# Fitting a nanobody to a Pseudomonas gas vesicle protein

The surface this nanobody covers is a largely greasy patch on a gas vesicle protein from Pseudomonas, where one face of a helix lies beside a loop and neighbouring strands. All structures and binding effects here are computed predictions, not measurements.

The target: MVWHGRQTDWLLQRLVQLVNNTELEFGITLTVDAGLISGQLISGKHYFKTMAEAFGGGSADETQEIRDAFKSLWLDEDEGGSPPVQFIHLKNARFFIGGQLEPHGVLWRGTIASVTGFNLGELVA

The starting nanobody: QVQLQESGGGLVQAGGSLRLSCAASGSITSDNIMGWYRQAPGKQREFVAISLQYLILYAGSVKGRFTISRDNAKNTVYLQMNSLEPEDTAVYYCNVLKGGEDYWGQGTQVTVSA

Predicted starting complex, target first:
């Protein structure tokens, strides 16, 4: 049974807002439809910067347009101002599915509305 | 509704220490964010420290010099400020996030002279 009304955890929104407006990062575990995902909560700016660096690992000239495209994405979010945040970003994110924590972290982005619960701290193996 | 009252501000010389206190009306638990922000003249209010359960976070500029603590039985949060620098001069505000709403104190002035 899925609720048709929007459910958004105001405490999680505030924590996301905090990391978006600072250089802070900290461990968090989210409950989502797929199970648990555990990682470090980061800003949208950090997420898009990290993506730009991942695509910029080759020749600087050949990948500069890709890096610039990702940088423009986080500049828009950085200037987004006061509205309630809608997205949440993790680095070193690992799913916990079927009683096992995935061995390698990924960069992850989702919606706050998709999170049905959270706790502070990362899962440890 | 939460009402907050800061105290402990004042004038201090660089290298000195101050301890700020913020008393909250009403019940505050470890699941409420309590924290400190500051605003220097002509600048935006900036994050200083927060406490939420076991999570304690500091702005990089104060880490190692400032310590947040809280006494939930007294509905009070503290900020111990050591090794103060002139750049720490600001109005310090206490903040509580409860029920999705931010509550702010009136602020207490901290002035650090060279």
């Amino acid at each position: 049974m899925v609720w048709h009304g929007r459910q958004t955890d105001w405490l999680l929104q505030r924590l996301v807002q905090l990391v978006n407006n600072t250089e802070l990062e900290f461990g968090i575990t989210l409950t989502v439809d797929a199970g648990l995902i555990s990682g470090q909560l980061i800003s949208g700016k950090h997420y898009f910067k990290t993506m730009a660096e991942a695509f910029g690992g080759g020749s600087a000239d050949e990948t500069q347009e890709i890096r610039d495209a990702f940088k423009s994405l986080w500049l828009d979010e950085d200037e987004g101002g006061s509205p309630p945040v809608q997205f949440i970003h993790l680095k070193n994110a690992r799913f916990f599915i079927g009683g096992q924590l995935e061995p390698h972290g990924v960069l992850w982005r989702g919606t706050i509305a998709s999170v049905t619960g959270f706790n502070l701290g990362e899962l440890v193996a | 509704q939460v009402q907050l009252q800061e105290s402990g501000g004042g004038l201090v010389q660089a290298g000195g220490s101050l301890r700020l206190s913020c008393a909250a009306s009403g019940s505050i638990t470890s699941d409420n964010i309590m924290g400190w922000y500051r605003q220097a003249p002509g600048k935006q209010r900036e994050f200083v420290a927060i406490s939420l359960q076991y999570l304690i976070l500091y702005a990089g500029s104060v880490k190692g010099r400032f310590t947040i603590s809280r006494d939930n039985a007294k509905n009070t949060v503290y900020l111990q400020m050591n090794s103060l620098e002139p750049e720490d001069t600001a109005v310090y505000y206490c903040n509580v996030l409860k029920g999705g709403e931010d509550y702010w104190g009136q602020g207490t002035q901290v002035t650090v002279s060279a």

The target's helix presents Trp10, Leu11, Arg14, Leu15 and Leu18, its loop Thr22 and Leu24, and its strands Phe26 and Leu120. Nanobody residues are numbered sequentially, not by an antibody scheme. Each mutant is built from, and compared with, the best design so far, called the template. Mutations are always in the nanobody, and the residues they touch are the target's.

## CDR2 and CDR3 at either side of the patch

The first mutant changes tyrosine 54 to serine and lysine 98 to serine. Tyr54, in CDR2, rests on Leu120 and hydrogen-bonds to the backbone of Leu120 and Gly121, while Lys98, in CDR3, grazes Trp10. Following these mutations, predicted binding is essentially unaltered, and the template stays. Ser98 still grazes Trp10, but Ser54 makes no lasting contact, suggesting that the tyrosine's contacts are dispensable.

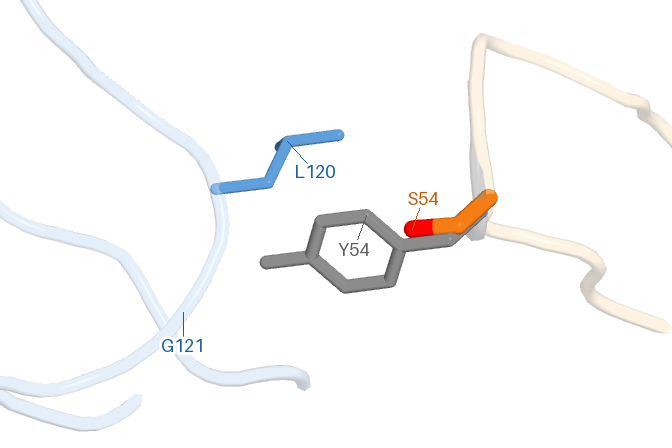
Tyrosine 54 to serine near the target's Leu120 and Gly121, with the old side chain gray, the new one orange and target residues blue. Throughout, dashed lines are the polar contacts of just the one model drawn; a bond that most other predictions lack is treated as absent in the text.

Next, in CDR3, come leucine 97 to phenylalanine and glycine 100 to proline. Leu97 lies against Trp10 and Arg14, and Gly100 brushes Trp10. This variant is predicted to be a far stronger binder and becomes the template. Phe97 also reaches Leu11, and Pro100 settles against Trp10. The larger aromatic ring may cover the helix better while proline stiffens the loop, though their shares cannot be separated.

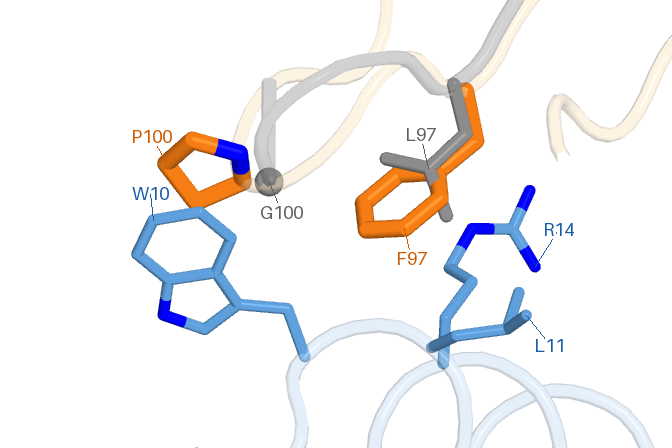
Leucine 97 to phenylalanine and glycine 100 to proline, with Trp10, Leu11 and Arg14.

In CDR2, glutamine 53 to valine is paired with tyrosine 58 to methionine. Gln53 leans on Leu120, and Tyr58 skims Leu24. The target is expected to be bound worse than by the template. Met58 still skims Leu24, but both Val53 and the nanobody's Leu52 lose hold of Leu120, which may explain the drop.

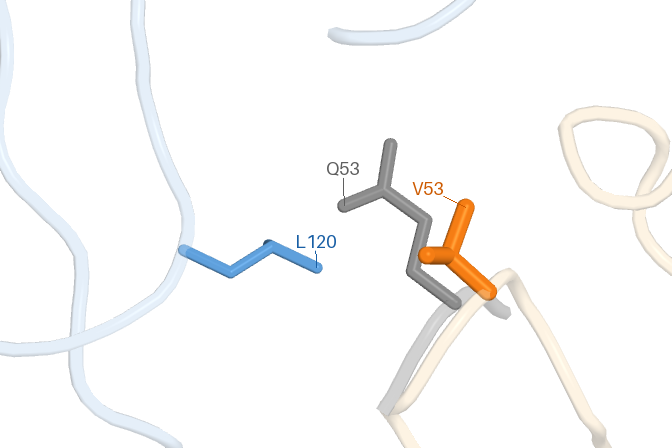
Glutamine 53 to valine, with Leu120.

Another mutant changes leucine 52 to glycine and phenylalanine 97 to histidine. Leu52 nestles among Leu11, Leu15 and Leu120, while Phe97 covers Trp10, Leu11 and Arg14. Predicted binding is sharply reduced, and no reliable pose emerges. Glycine has no side chain and histidine is smaller and more polar, so both plausibly give up hydrophobic packing.

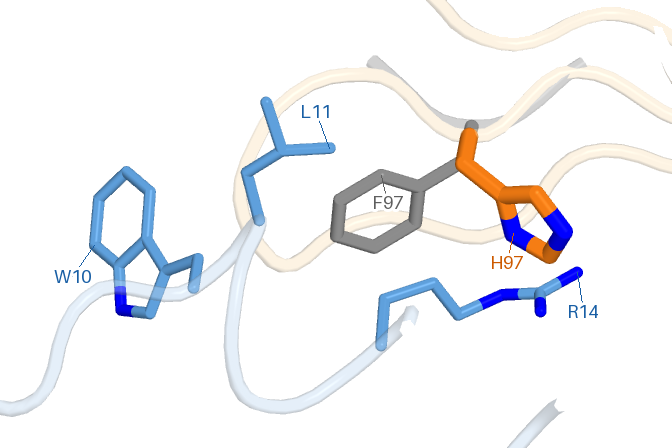
Phenylalanine 97 to histidine, laid onto the earlier design's pose, with Trp10, Leu11 and Arg14.

Tyrosine 54 to histidine comes with asparagine 95 to methionine. In this template Tyr54 has no steady contact, and Asn95, in CDR3, hydrogen-bonds to Arg14. The variant is predicted to be a stronger binder, and both mutations pass into the new template. His54 also stays clear of the target and Met95 only grazes Arg14, so the contacts do not explain the gain.

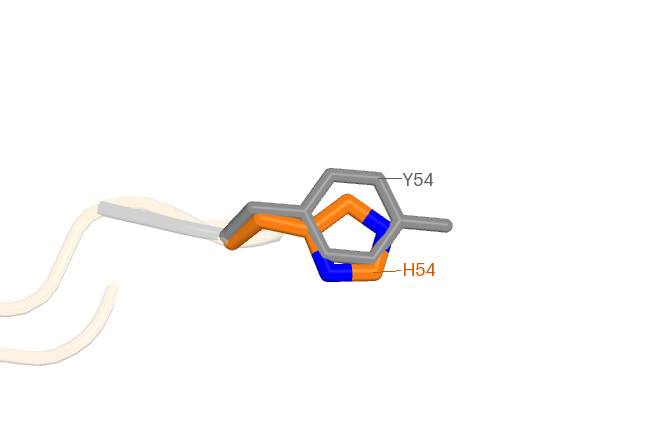
Tyrosine 54 to histidine, with no target residue close enough to draw.

## Around Trp10 and Leu11

Glutamine 53 to phenylalanine and glycine 99 to isoleucine alter residues that rest on Leu120 and brush Trp10, respectively. The target is expected to be bound far worse, and the nanobody cannot be placed with confidence. Either larger side chain might crowd the interface, or CDR3 may need glycine's backbone freedom.

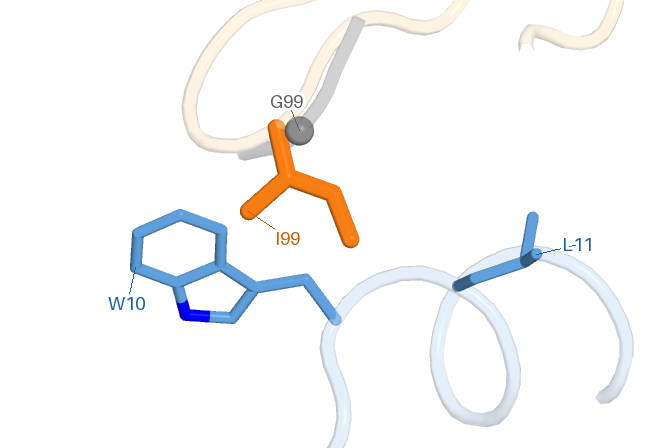
Glycine 99 to isoleucine, laid onto the earlier design's pose, with Trp10 and Leu11.

Leucine 52 to valine and phenylalanine 97 to glutamine change two residues that meet the helix at Leu11. Following them, modelled binding falls steeply. Val52 keeps Leu11 but loses Leu15 and Leu120, and Gln97 retains only Arg14. A shorter side chain and a polar one probably leave the greasy surface poorly covered.

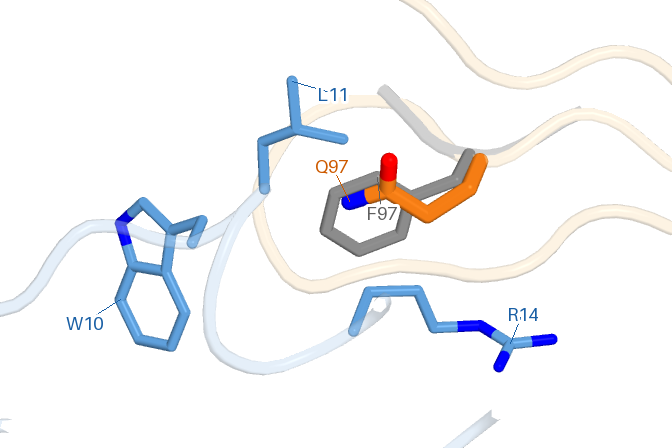
Phenylalanine 97 to glutamine, with Trp10, Leu11 and Arg14.

Phenylalanine 97 to lysine and proline 100 to serine replace the rings lying against Trp10. This variant is predicted to be a much weaker binder, with no dependable pose. Beyond the likely loss of packing, lysine would put a positive charge near the target's Arg14.

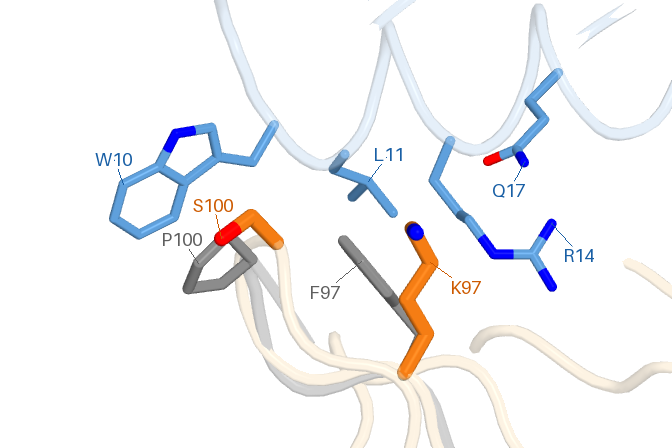
Phenylalanine 97 to lysine and proline 100 to serine, laid onto the earlier design's pose, with Trp10, Leu11, Arg14 and Gln17.

## CDR2 and the target's leucines

Isoleucine 50 to leucine joins leucine 57 to arginine. Ile50 sits on Leu18, and Leu57 on Leu24 and Phe26. The target is expected to be bound much less well, and the pose is uncertain. A charge among nonpolar residues is the obvious suspect, although the reshaped side chain at 50 could matter too.

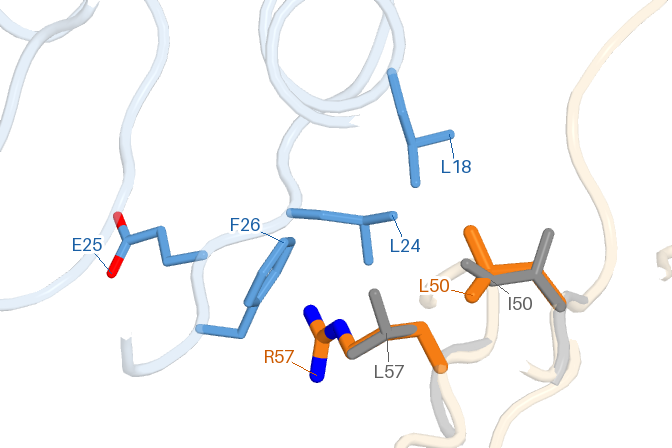
Leucine 57 to arginine and isoleucine 50 to leucine, laid onto the earlier design's pose, with Leu18, Leu24, Glu25 and Phe26.

Leucine 57 to phenylalanine, at the contact with Leu24 and Phe26, accompanies glycine 99 to valine, beside Trp10. Predicted binding is greatly reduced, without a convincing pose. Both new residues are nonpolar, so size or backbone shape may be the obstacle.

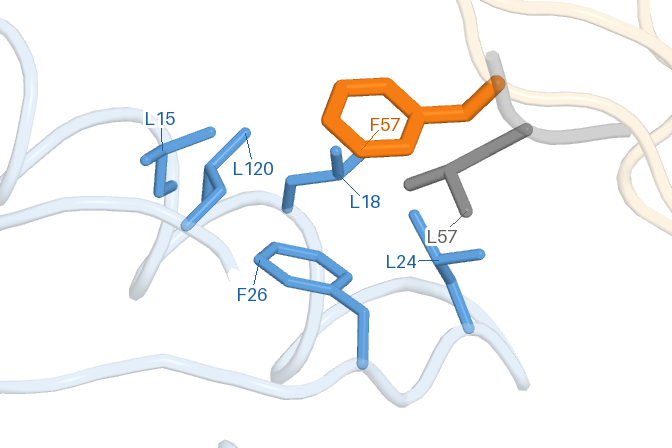
Leucine 57 to phenylalanine, with Leu15, Leu18, Leu24, Phe26 and Leu120.

Leucine 52 to phenylalanine and glycine 99 to leucine enlarge the residues facing Leu11, Leu15 and Leu120 on one side and Trp10 on the other. The variant is computed to be a far weaker binder. Yet Phe52 keeps the same partners and Leu99 presses against Trp10. The contacts do not account for the loss, though strain from the added bulk might.

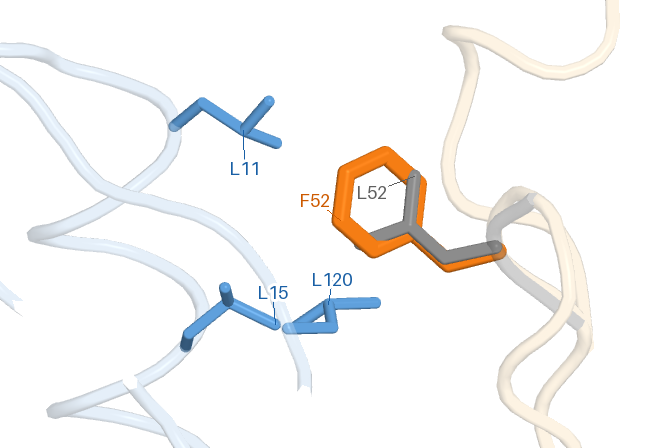
Leucine 52 to phenylalanine, with Leu11, Leu15 and Leu120.

## CDR3 and its neighbours along the helix

Phenylalanine 97 to histidine now appears with glycine 99 to tyrosine, both at positions touching Trp10. The target is expected to be bound far worse, and no trustworthy pose results. Histidine may cover the helix poorly, and tyrosine may not fit where glycine does.

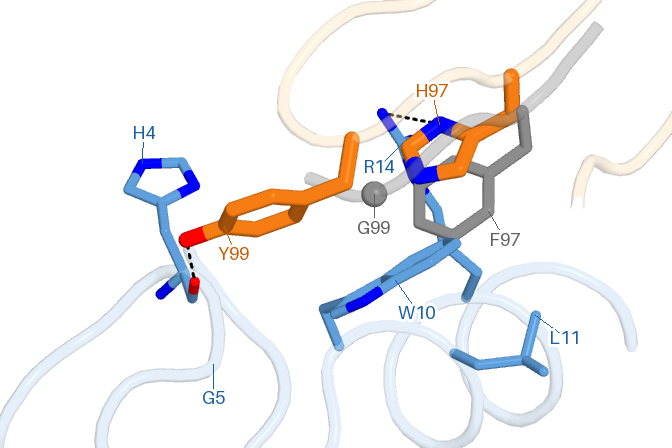
Phenylalanine 97 to histidine and glycine 99 to tyrosine, with the target's His4, Gly5, Trp10, Leu11 and Arg14.

Leucine 57 to valine and phenylalanine 97 to leucine trim the residues covering Leu24 and Phe26 and the helix around Trp10. Predicted binding drops sharply, and the placement is unresolved. Staying nonpolar is apparently not enough when both side chains shrink.

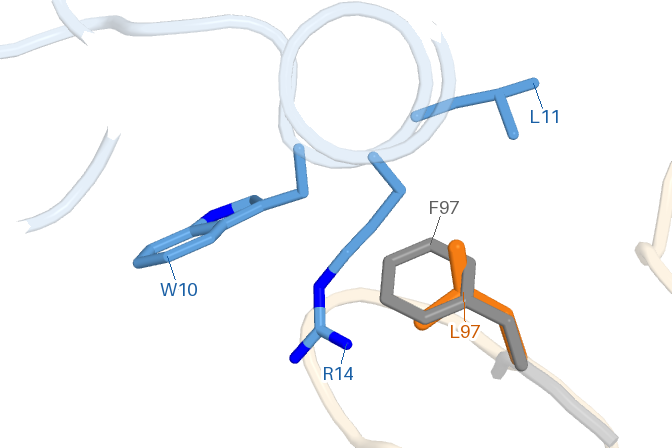
Phenylalanine 97 to leucine, with Trp10, Leu11 and Arg14.

Phenylalanine 97 to leucine and proline 100 to glycine restore the starting residues over Trp10. This variant is predicted to be a far weaker binder than the template. Leu97 keeps Trp10 and Arg14 but misses Leu11, and Gly100 merely brushes Trp10 and Arg14. The reversal supports the value of phenylalanine and proline as a pair.

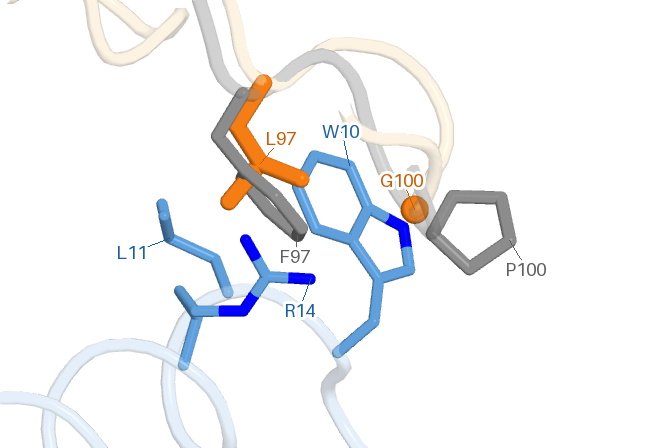
Phenylalanine 97 to leucine and proline 100 to glycine, with Trp10, Leu11 and Arg14.

Tyrosine 58 to aspartate and glycine 99 to arginine put charges where the template lightly touches Leu24 and Trp10. The target is expected to be bound much worse, with no credible pose. Such light contacts suggest that the cause may lie in loop shape or the new charges.

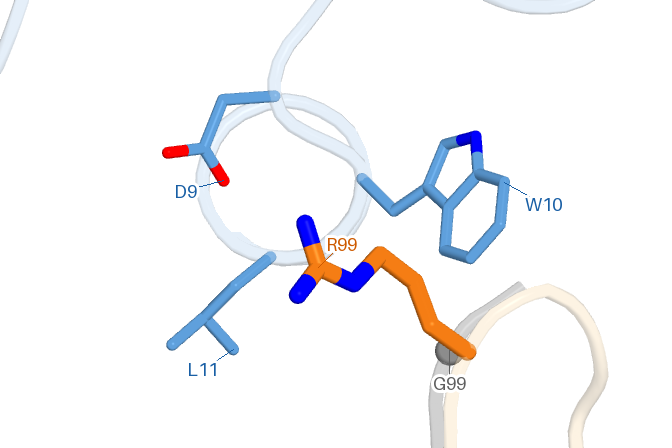
Glycine 99 to arginine, laid onto the earlier design's pose, with Asp9, Trp10 and Leu11.

Isoleucine 33 to methionine, in CDR1, is combined with phenylalanine 97 to leucine. Both old residues touch Leu11. Following these mutations, predicted binding is reduced. Met33 only grazes Leu15, Leu97 holds just Trp10 and Arg14, and the nanobody's Tyr37 loses a hydrogen bond to Arg14. Uncovering Leu11 probably contributes.

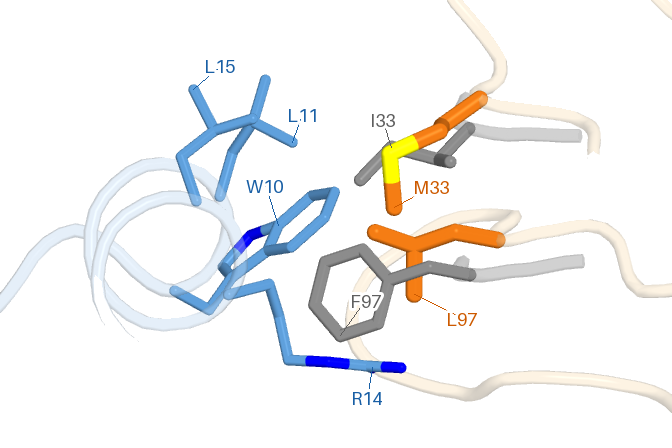
Phenylalanine 97 to leucine and isoleucine 33 to methionine, with Trp10, Leu11, Arg14 and Leu15.

## The whole interface

The best design carries His54, Met95, Phe97 and Pro100. It is predicted to bind far better than the starting nanobody, with moderate confidence in the modelled interface.

Its sequence: QVQLQESGGGLVQAGGSLRLSCAASGSITSDNIMGWYRQAPGKQREFVAISLQHLILYAGSVKGRFTISRDNAKNTVYLQMNSLEPEDTAVYYCMVFKGPEDYWGQGTQVTVSA

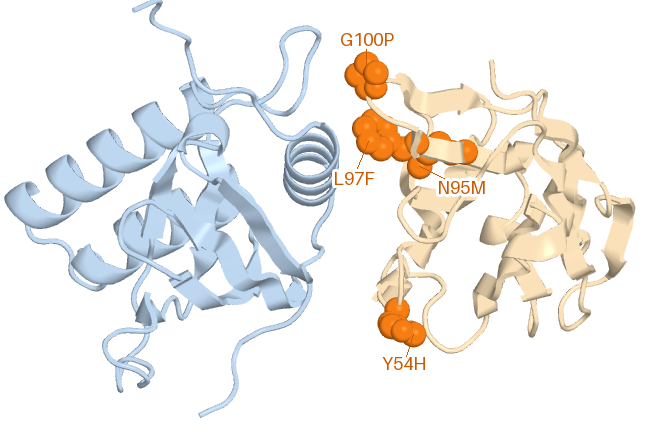
The final complex, with the target pale blue, the nanobody pale orange and side chains that differ from the start as orange spheres.

The predictions favor closely fitted nonpolar side chains: Phe97 and Pro100 over the target's Trp10, Ile33 on Leu11, and Leu52 among Leu11, Leu15 and Leu120. Phe47, Ile50, Leu55 and Leu57 cover the surface from Leu18 through Leu24 and Phe26 to Leu120, where Gln53 also rests. The target's Arg14 takes polar partners, a salt bridge from Asp102 and a hydrogen bond from Tyr37. Positions 54 and 98 appear more forgiving.

Because mutations come in pairs, the cautions about single positions are inferences. The predictions favor keeping leucine's size and shape at 52 and 57, and avoiding smaller, polar or charged residues at 97. They also favor leaving Gly99 alone, since every mutant that gives it a side chain is predicted to bind far worse.